# Pairing a minibinder with two strands of 5-hydroxyisourate hydrolase

An exposed β-strand offers hydrogen bonds that almost any backbone could accept, so a partner must find its register through side chains. This site on 5-hydroxyisourate hydrolase from Candidatus Kentron sp. LFY presents two such strands, with aromatic and aliphatic residues set among several arginines. All structures and effects described here are computed, and none has been confirmed by experiment.

Target sequence: MMNISVHILDMADGRGATEVPIRLEREISPGQSIVVFVGITLPDGRRMDLLPKKAPMGIYRMIIDSGAYFARRDIVARFPRILITFRADQDVNYHLPVYIGPHAFQTYRGS

Starting binder: SVIVRVGDWEIEIELALVPPEKAEEVPENDPNAEFQGVTAYEDGDKVVIRLLYKVDGKTRIEQLEIPLN

This is the structural model for those sequences.
Amino acid sequence: MMNISVHILDMADGRGATEVPIRLEREISPGQSIVVFVGITLPDGRRMDLLPKKAPMGIYRMIIDSGAYFARRDIVARFPRILITFRADQDVNYHLPVYIGPHAFQTYRGS
Amino acid sequence: SVIVRVGDWEIEIELALVPPEKAEEVPENDPNAEFQGVTAYEDGDKVVIRLLYKVDGKTRIEQLEIPLN
Repeated sequence: MMNISVHILDMADGRGATEVPIRLEREISPGQSIVVFVGITLPDGRRMDLLPKKAPMGIYRMIIDSGAYFARRDIVARFPRILITFRADQDVNYHLPVYIGPHAFQTYRGS
Repeated sequence: SVIVRVGDWEIEIELALVPPEKAEEVPENDPNAEFQGVTAYEDGDKVVIRLLYKVDGKTRIEQLEIPLN
């Protein structure tokens, strides 16, 4: 069953970036999206099973509020918000690994 | 924001304390391109954004540099 997951890691220690605000959206038409999930990462930096059962294939956008995470630590991040948009058109889990730091970030296609 | 597009992937990166008019996107949308990854980091007086992707099995790296002044 198609699903989406994210794992956000803090570059400073390689541990999960806890309580990072995230939002997942699905594009329903050009310029129009619906909110699929709003929440924060768990203590290990993960959120799994972000899609409901039988979620439609389509264009999804993950919005990551790195700025809020670093602001709680009194750090002004250079890259405070990252939006990852991709087409989910296969019956697989789309895993999004993301590494965040105050002065850098990385993401890679998990599969 | 800087927007990077490769294949069916788009990565939008907000840059704190950078004028919006310096935002730039990589104009590559090769239909055979496969997104592999992106790294963004500060290097002195600039932000460097490195995009990694494959075209026809061959790895390509493109780099953008955005001034911080």

The binder has 69 residues, so every residue numbered above 69 belongs to the target. The binder's second strand and flanking loops, from D8 to A16, run along the target from R87 to R78. Its fourth strand, from Q36 to E42, pairs with the stretch from R109 to H103. Each variant is made from the running best, initially the starting binder, and compared with it.

## The paired strands and the surface around F79

E10L/L15M/V38A/L68Y is predicted to bind much more weakly. Shortening V38 in the fourth strand preserves its backbone bond to T107 but gives up contact with F105. L10 and M15 retain the old contacts, and Y68 adds a hydrogen bond to R78. Elsewhere, D8 loses its backbone bond to R87 and I11 leaves I84, suggesting a loosened second strand.

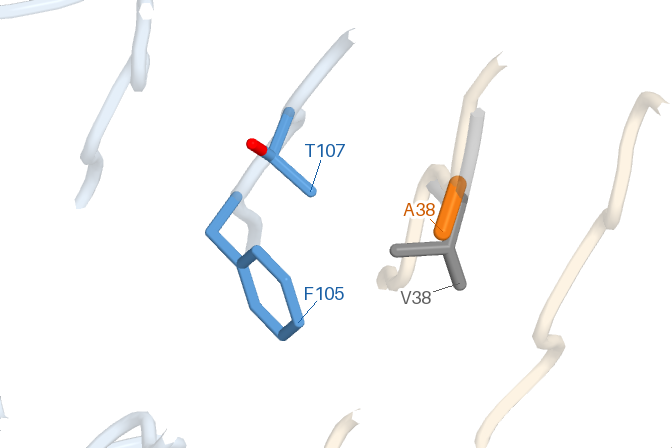
V38A beside target F105 and T107, with the old side chain gray, the new one orange and target residues blue. Dashes in these pictures mark polar contacts in a single prediction; only those that persist from model to model count as bonds in the text.

With E14A/L15Q/A40F/E42S, predicted binding is reduced. Serine cannot reproduce the salt bridge from E42 to R78 or its side-chain bond to H103. In the loop, A14 loses the backbone bond to R81, Q15 trades F79 for P80, and neighboring A16 detaches from R78. F40 reaches no partners beyond those of the original alanine.

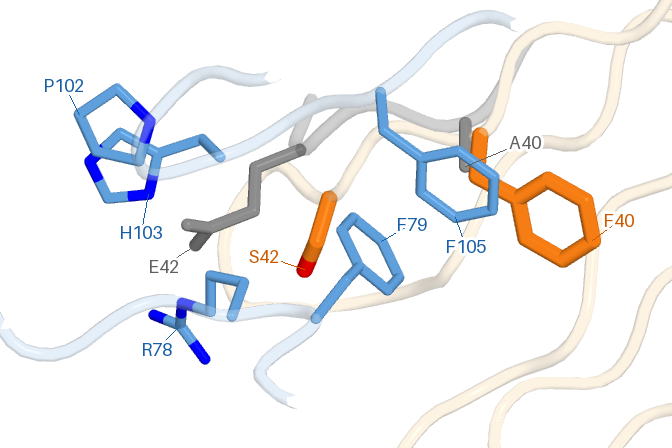
E42S and A40F near target R78, F79, H103 and F105.

I3T/L17N/D30N/A33P leaves predicted binding essentially unchanged and is not kept. Position 17 only grazes R78 as either leucine or asparagine, and the other positions have no stable contact with the target.

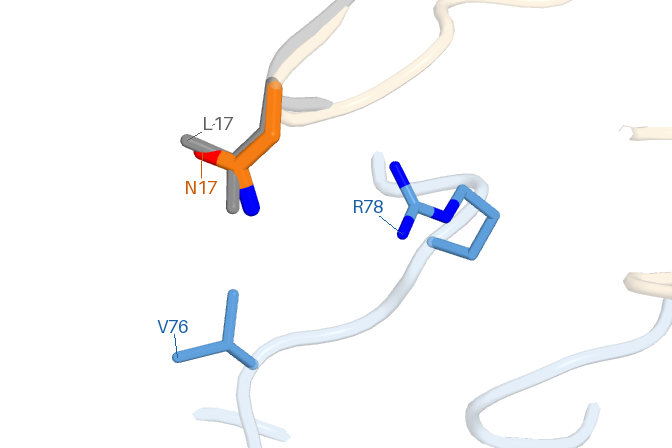
L17N near target V76 and R78.

The modelled interface deteriorates sharply with D8E/E10D/E14Q/E42F. E8 preserves the salt bridge to R87, D10 stays paired with T85, and Q14 shifts from P80 toward L83. F42 lies against R78 and F79 but cannot make glutamate's polar side-chain bonds. A16, V47 and L68 also lose contacts with R78, so disruption around this arginine is a plausible cause.

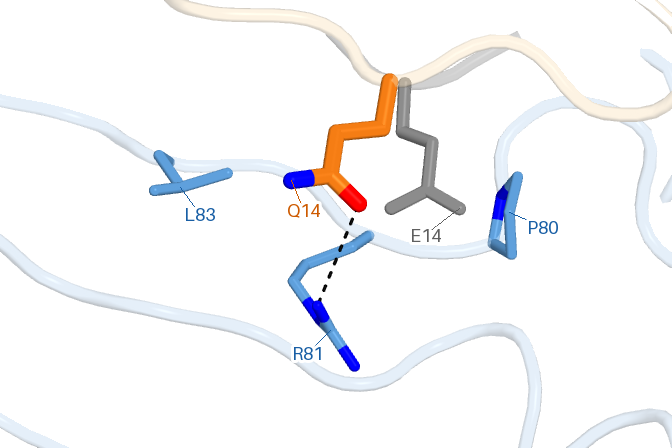
E14Q with target P80, R81 and L83.

## The fourth strand and its ends, R109 and H103

E10F/F35L/Q36R/Y41I is less likely to bind, by the model. F10 adds contact with T85 and R36 reaches S111, while L35 remains peripheral and I41 largely gives up the tyrosine's hold on A104. R36 also places a positive charge beside its backbone partner R109, which may offset the added contact.

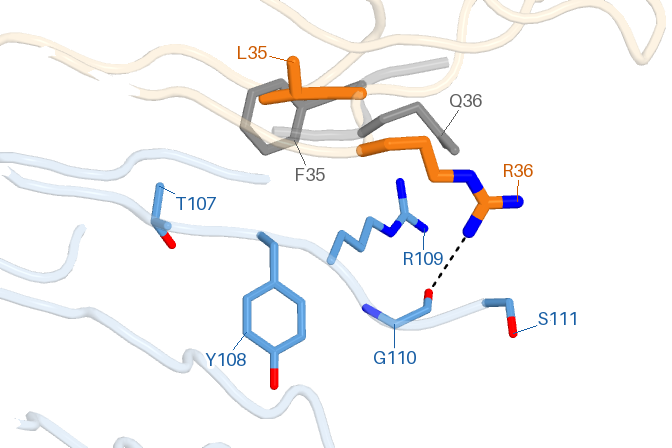
Q36R and F35L beside the target segment from T107 to S111.

L17G/Q36E/R50E is predicted to bind more tightly and becomes the running best. The contacts offer little explanation: E36 keeps the backbone bond to R109, G17 still only brushes R78, and position 50 stays clear of the target. The binder does become more negative, which may suit an arginine-rich site.

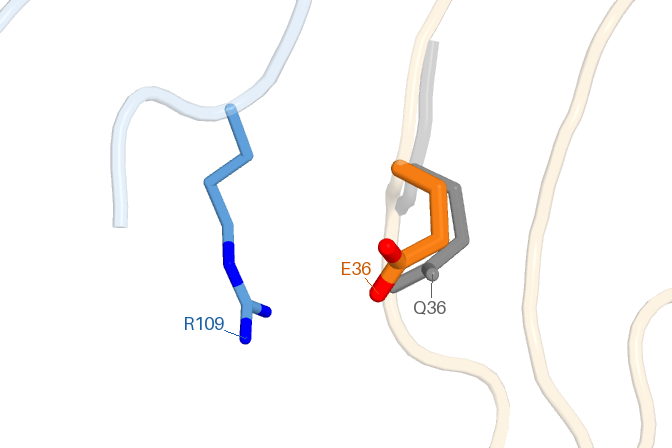
Q36E beside target R109.

For E10R/A40E/E42V, the modelled interface deteriorates. V42 keeps the backbone bond to H103 but forfeits its side-chain bond and the R78 salt bridge. E40 loses alanine's contact with F79 and brings a carboxylate against F105, probably a poor setting for a charge. R10 remains paired with T85, although nearby D8 loses its backbone bond to R87.

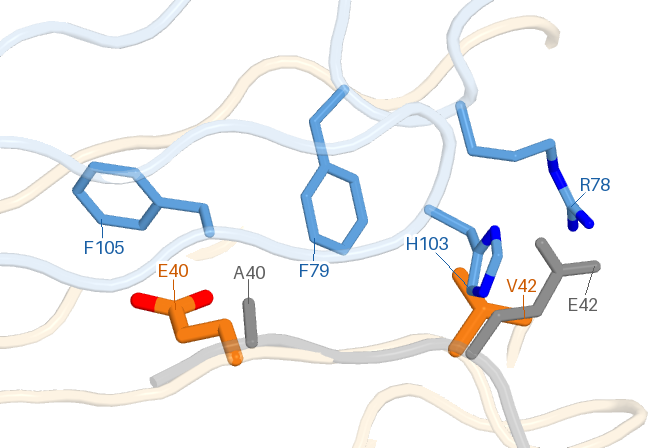
E42V and A40E with target R78, F79, H103 and F105.

## The second strand and its neighbors

D8L/W9R/E12W/I13E is far less likely to bind, by the model. No reliable pose emerges, so only the former contacts can guide interpretation. W9 lies against I84, F86, L96 and R109 in the running best, and I13 against F79 and F105. Putting charges into both largely nonpolar settings is probably costly, as is removing the salt bridge from D8 to R87.

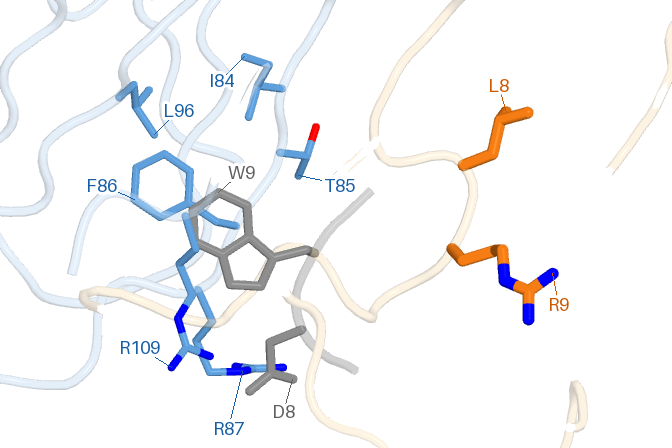
W9R and D8L, with the variant laid onto the earlier pose, near target I84, F86, R87, L96 and R109.

Predicted binding is greatly reduced by E10N/G17Y/F35D/T39S. N10 still pairs with T85, and Y17 gains no real purchase on R78. In the fourth strand, D35 loses the phenylalanine's packing against R109, and S39 no longer hydrogen-bonds to Q106. D8 abandons R87 for a salt bridge with R109, suggesting that the end of the second strand has moved.

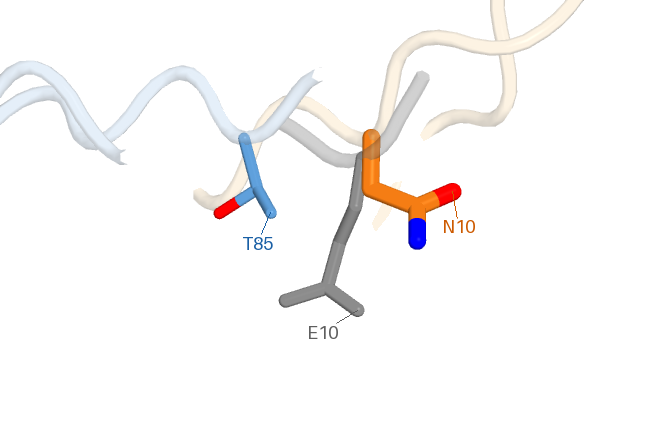
E10N opposite target T85.

E10D/I11Y/E12N/E36D is predicted to bind more weakly. The backbone bond to T85 passes from position 10 to N12, which gives up L83, implying a slip of two residues in strand register. Y11 touches F86 as well as I84, and accommodating its larger ring may encourage the shift. D36 stays paired with R109.

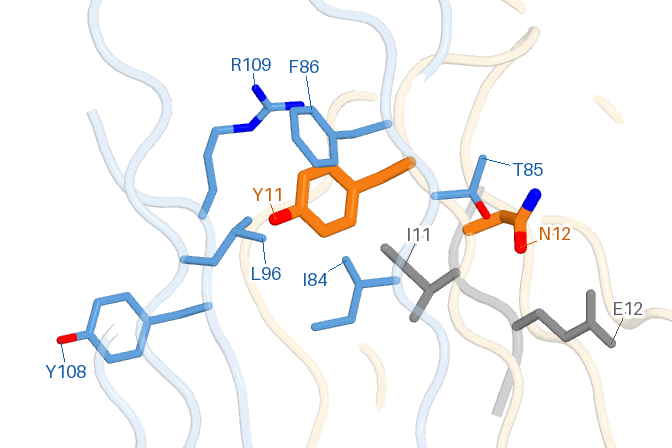
I11Y and E12N, with the old binder laid onto the new pose, near target I84, T85 and F86.

With E12D/L15D/F35V, the model makes binding much less likely. D12 retains both interactions with L83, but D15 loses leucine's contact with F79, as expected for a short, charged side chain beside an aromatic ring. V35 scarcely reaches R109, and D8 again lets go of R87.

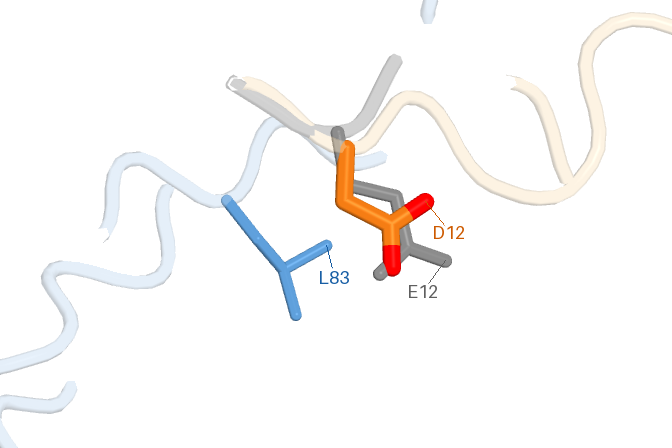
E12D opposite target L83.

## Between F79, F105 and R78

E10D/G37A/A40I reduces predicted binding. The mutated positions lose no contacts: D10 pairs with T85, A37 gains Y108, and I40 touches F105 as well as F79. V47 does leave R78. Added bulk in the fourth strand may disturb a close fit, though the contacts do not establish a cause.

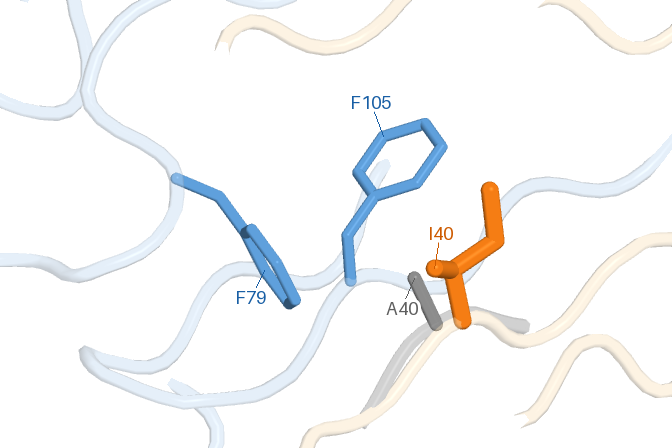
A40I beside target F79 and F105.

I13K/E14K/L15A/V38I is predicted to bind far more weakly. E14 forms a salt bridge with R81 in the running best, and K14 replaces that attraction with neighboring like charges. K13 still lies against F79 and F105, but brings a charge to their nonpolar surface. A15 retains F79 with a smaller side chain, and I38 keeps its backbone bond to T107. The bond from D8 to the R87 backbone is also lost.

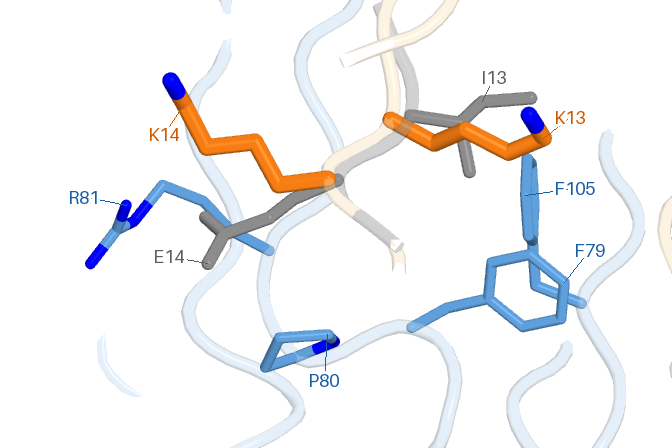
E14K and I13K with target F79, P80, R81 and F105.

L15I/P27I/E42Q/T59P improves predicted binding, and the running best takes on all four mutations. I15 touches R78 as well as F79. Q42 exchanges the R78 salt bridge for a hydrogen bond and stays paired with the H103 backbone. Elsewhere, I11 gains F105 and the F35 backbone bonds to R109. Positions 27 and 59 lie off the interface, but could matter through the binder's fold.

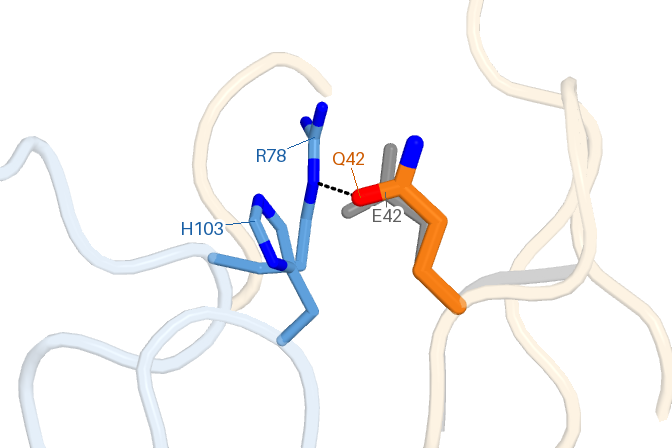
E42Q beside target R78 and H103.

The modelled interface deteriorates greatly with W9F/A40N/Y41R/L68S. The smaller F9 keeps I84 and F86 but loses L96 and R109. N40 hydrogen-bonds to the backbone of H103 and F105 in place of the regular strand pairing, and R41 loses contact with A104. S68 exchanges packing on R78 for a hydrogen bond. Both strands appear disturbed, since D8 also loses its backbone bond to R87.

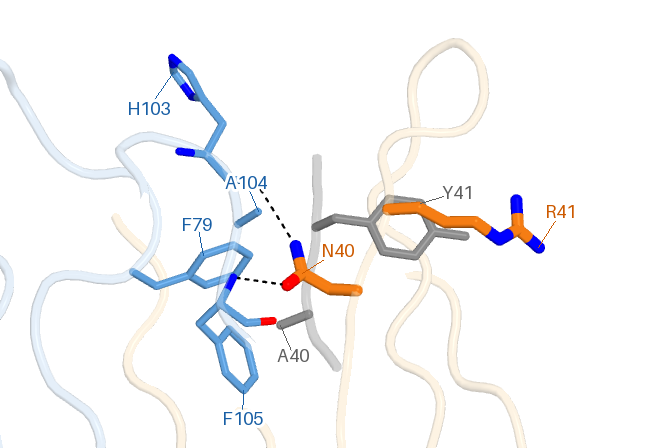
A40N and Y41R near target F79, H103, A104 and F105.

## The borders at R78 and R109

Predicted binding is about the same for V2Y/I15L/E36Q/Q42E, and the running best stays. E42 restores the R78 salt bridge, while Q36 loses the one that E36 makes with R109 in the running best. L15 keeps only F79, and Y2 lies away from the target. These changes may balance, but they suggest that neither I15, E36 nor Q42 is indispensable.

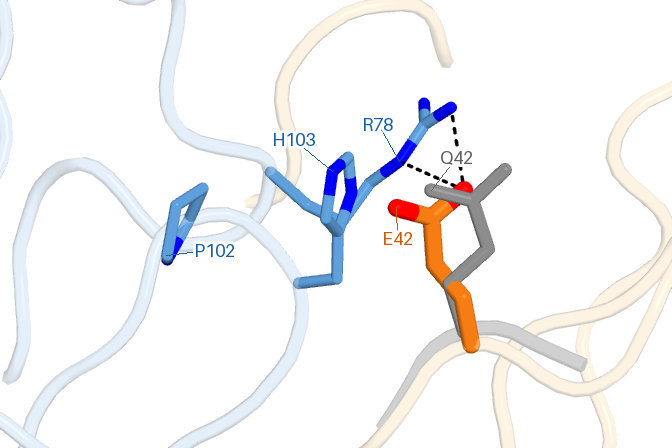
Q42E with target R78, P102 and H103.

V6A/W9Y/E62D also leaves predicted binding roughly unchanged and is set aside. Y9 loses L96 but retains I84, F86 and R109, so tyrosine appears to cover enough of the tryptophan's site. Positions 6 and 62 make no lasting target contact.

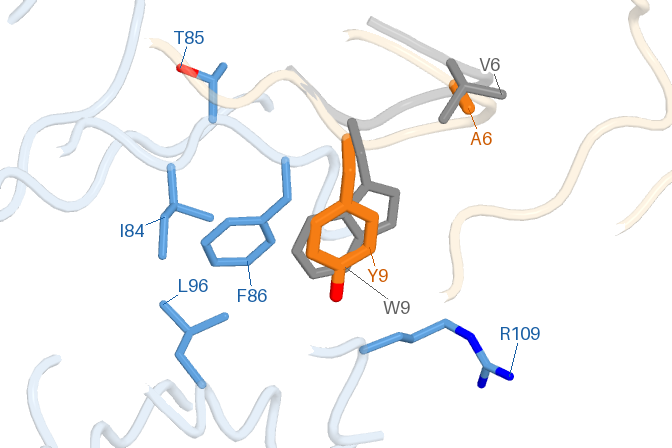
W9Y and V6A, shown with target I84, F86, L96 and R109.

## The complete interface

The best design combines L17G/Q36E/R50E with L15I/P27I/E42Q/T59P. It is predicted to bind much more tightly than the starting binder, with a confidently modelled interface.

Final binder: SVIVRVGDWEIEIEIAGVPPEKAEEVIENDPNAEFEGVTAYQDGDKVVIELLYKVDGKPRIEQLEIPLN

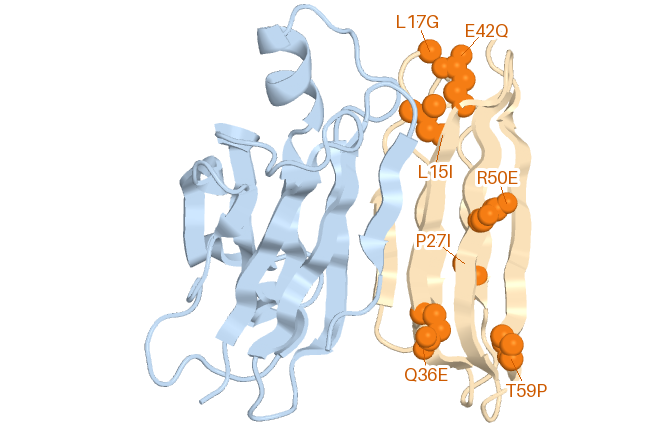
The final complex, with the target pale blue, the binder pale orange and side chains that differ from the start as orange spheres.

Because mutations always come in groups, preferences at single positions remain inferences. The predictions favor two strands held in register: binder positions 8, 10, 12, 14 and 16 pair with target R87, T85, L83, R81 and R78, while 36, 38, 40 and 42 pair with R109, T107, F105 and H103.

On the nonpolar surface, they favor tryptophan or tyrosine at 9 against I84 and F86, isoleucine at 11 and 13, leucine or isoleucine at 15 against F79, and a small alanine at 40. F35, T39 and Y41 are worth retaining for R109, Q106 and A104. At the borders, they favor acids at 8 and 14 near R87 and R81, glutamate or glutamine at 36, and the same choice at 42, where either can bond to R78. Every variant replacing E10 fares worse, although its contacts do not show why.

The predictions disfavor charges at 9, 13, 15 or 40, extra bulk at 11 or 40, short or nonpolar side chains at 42, and positive residues facing the target's arginines. Added contacts count for little when the strand pairing slips or frays.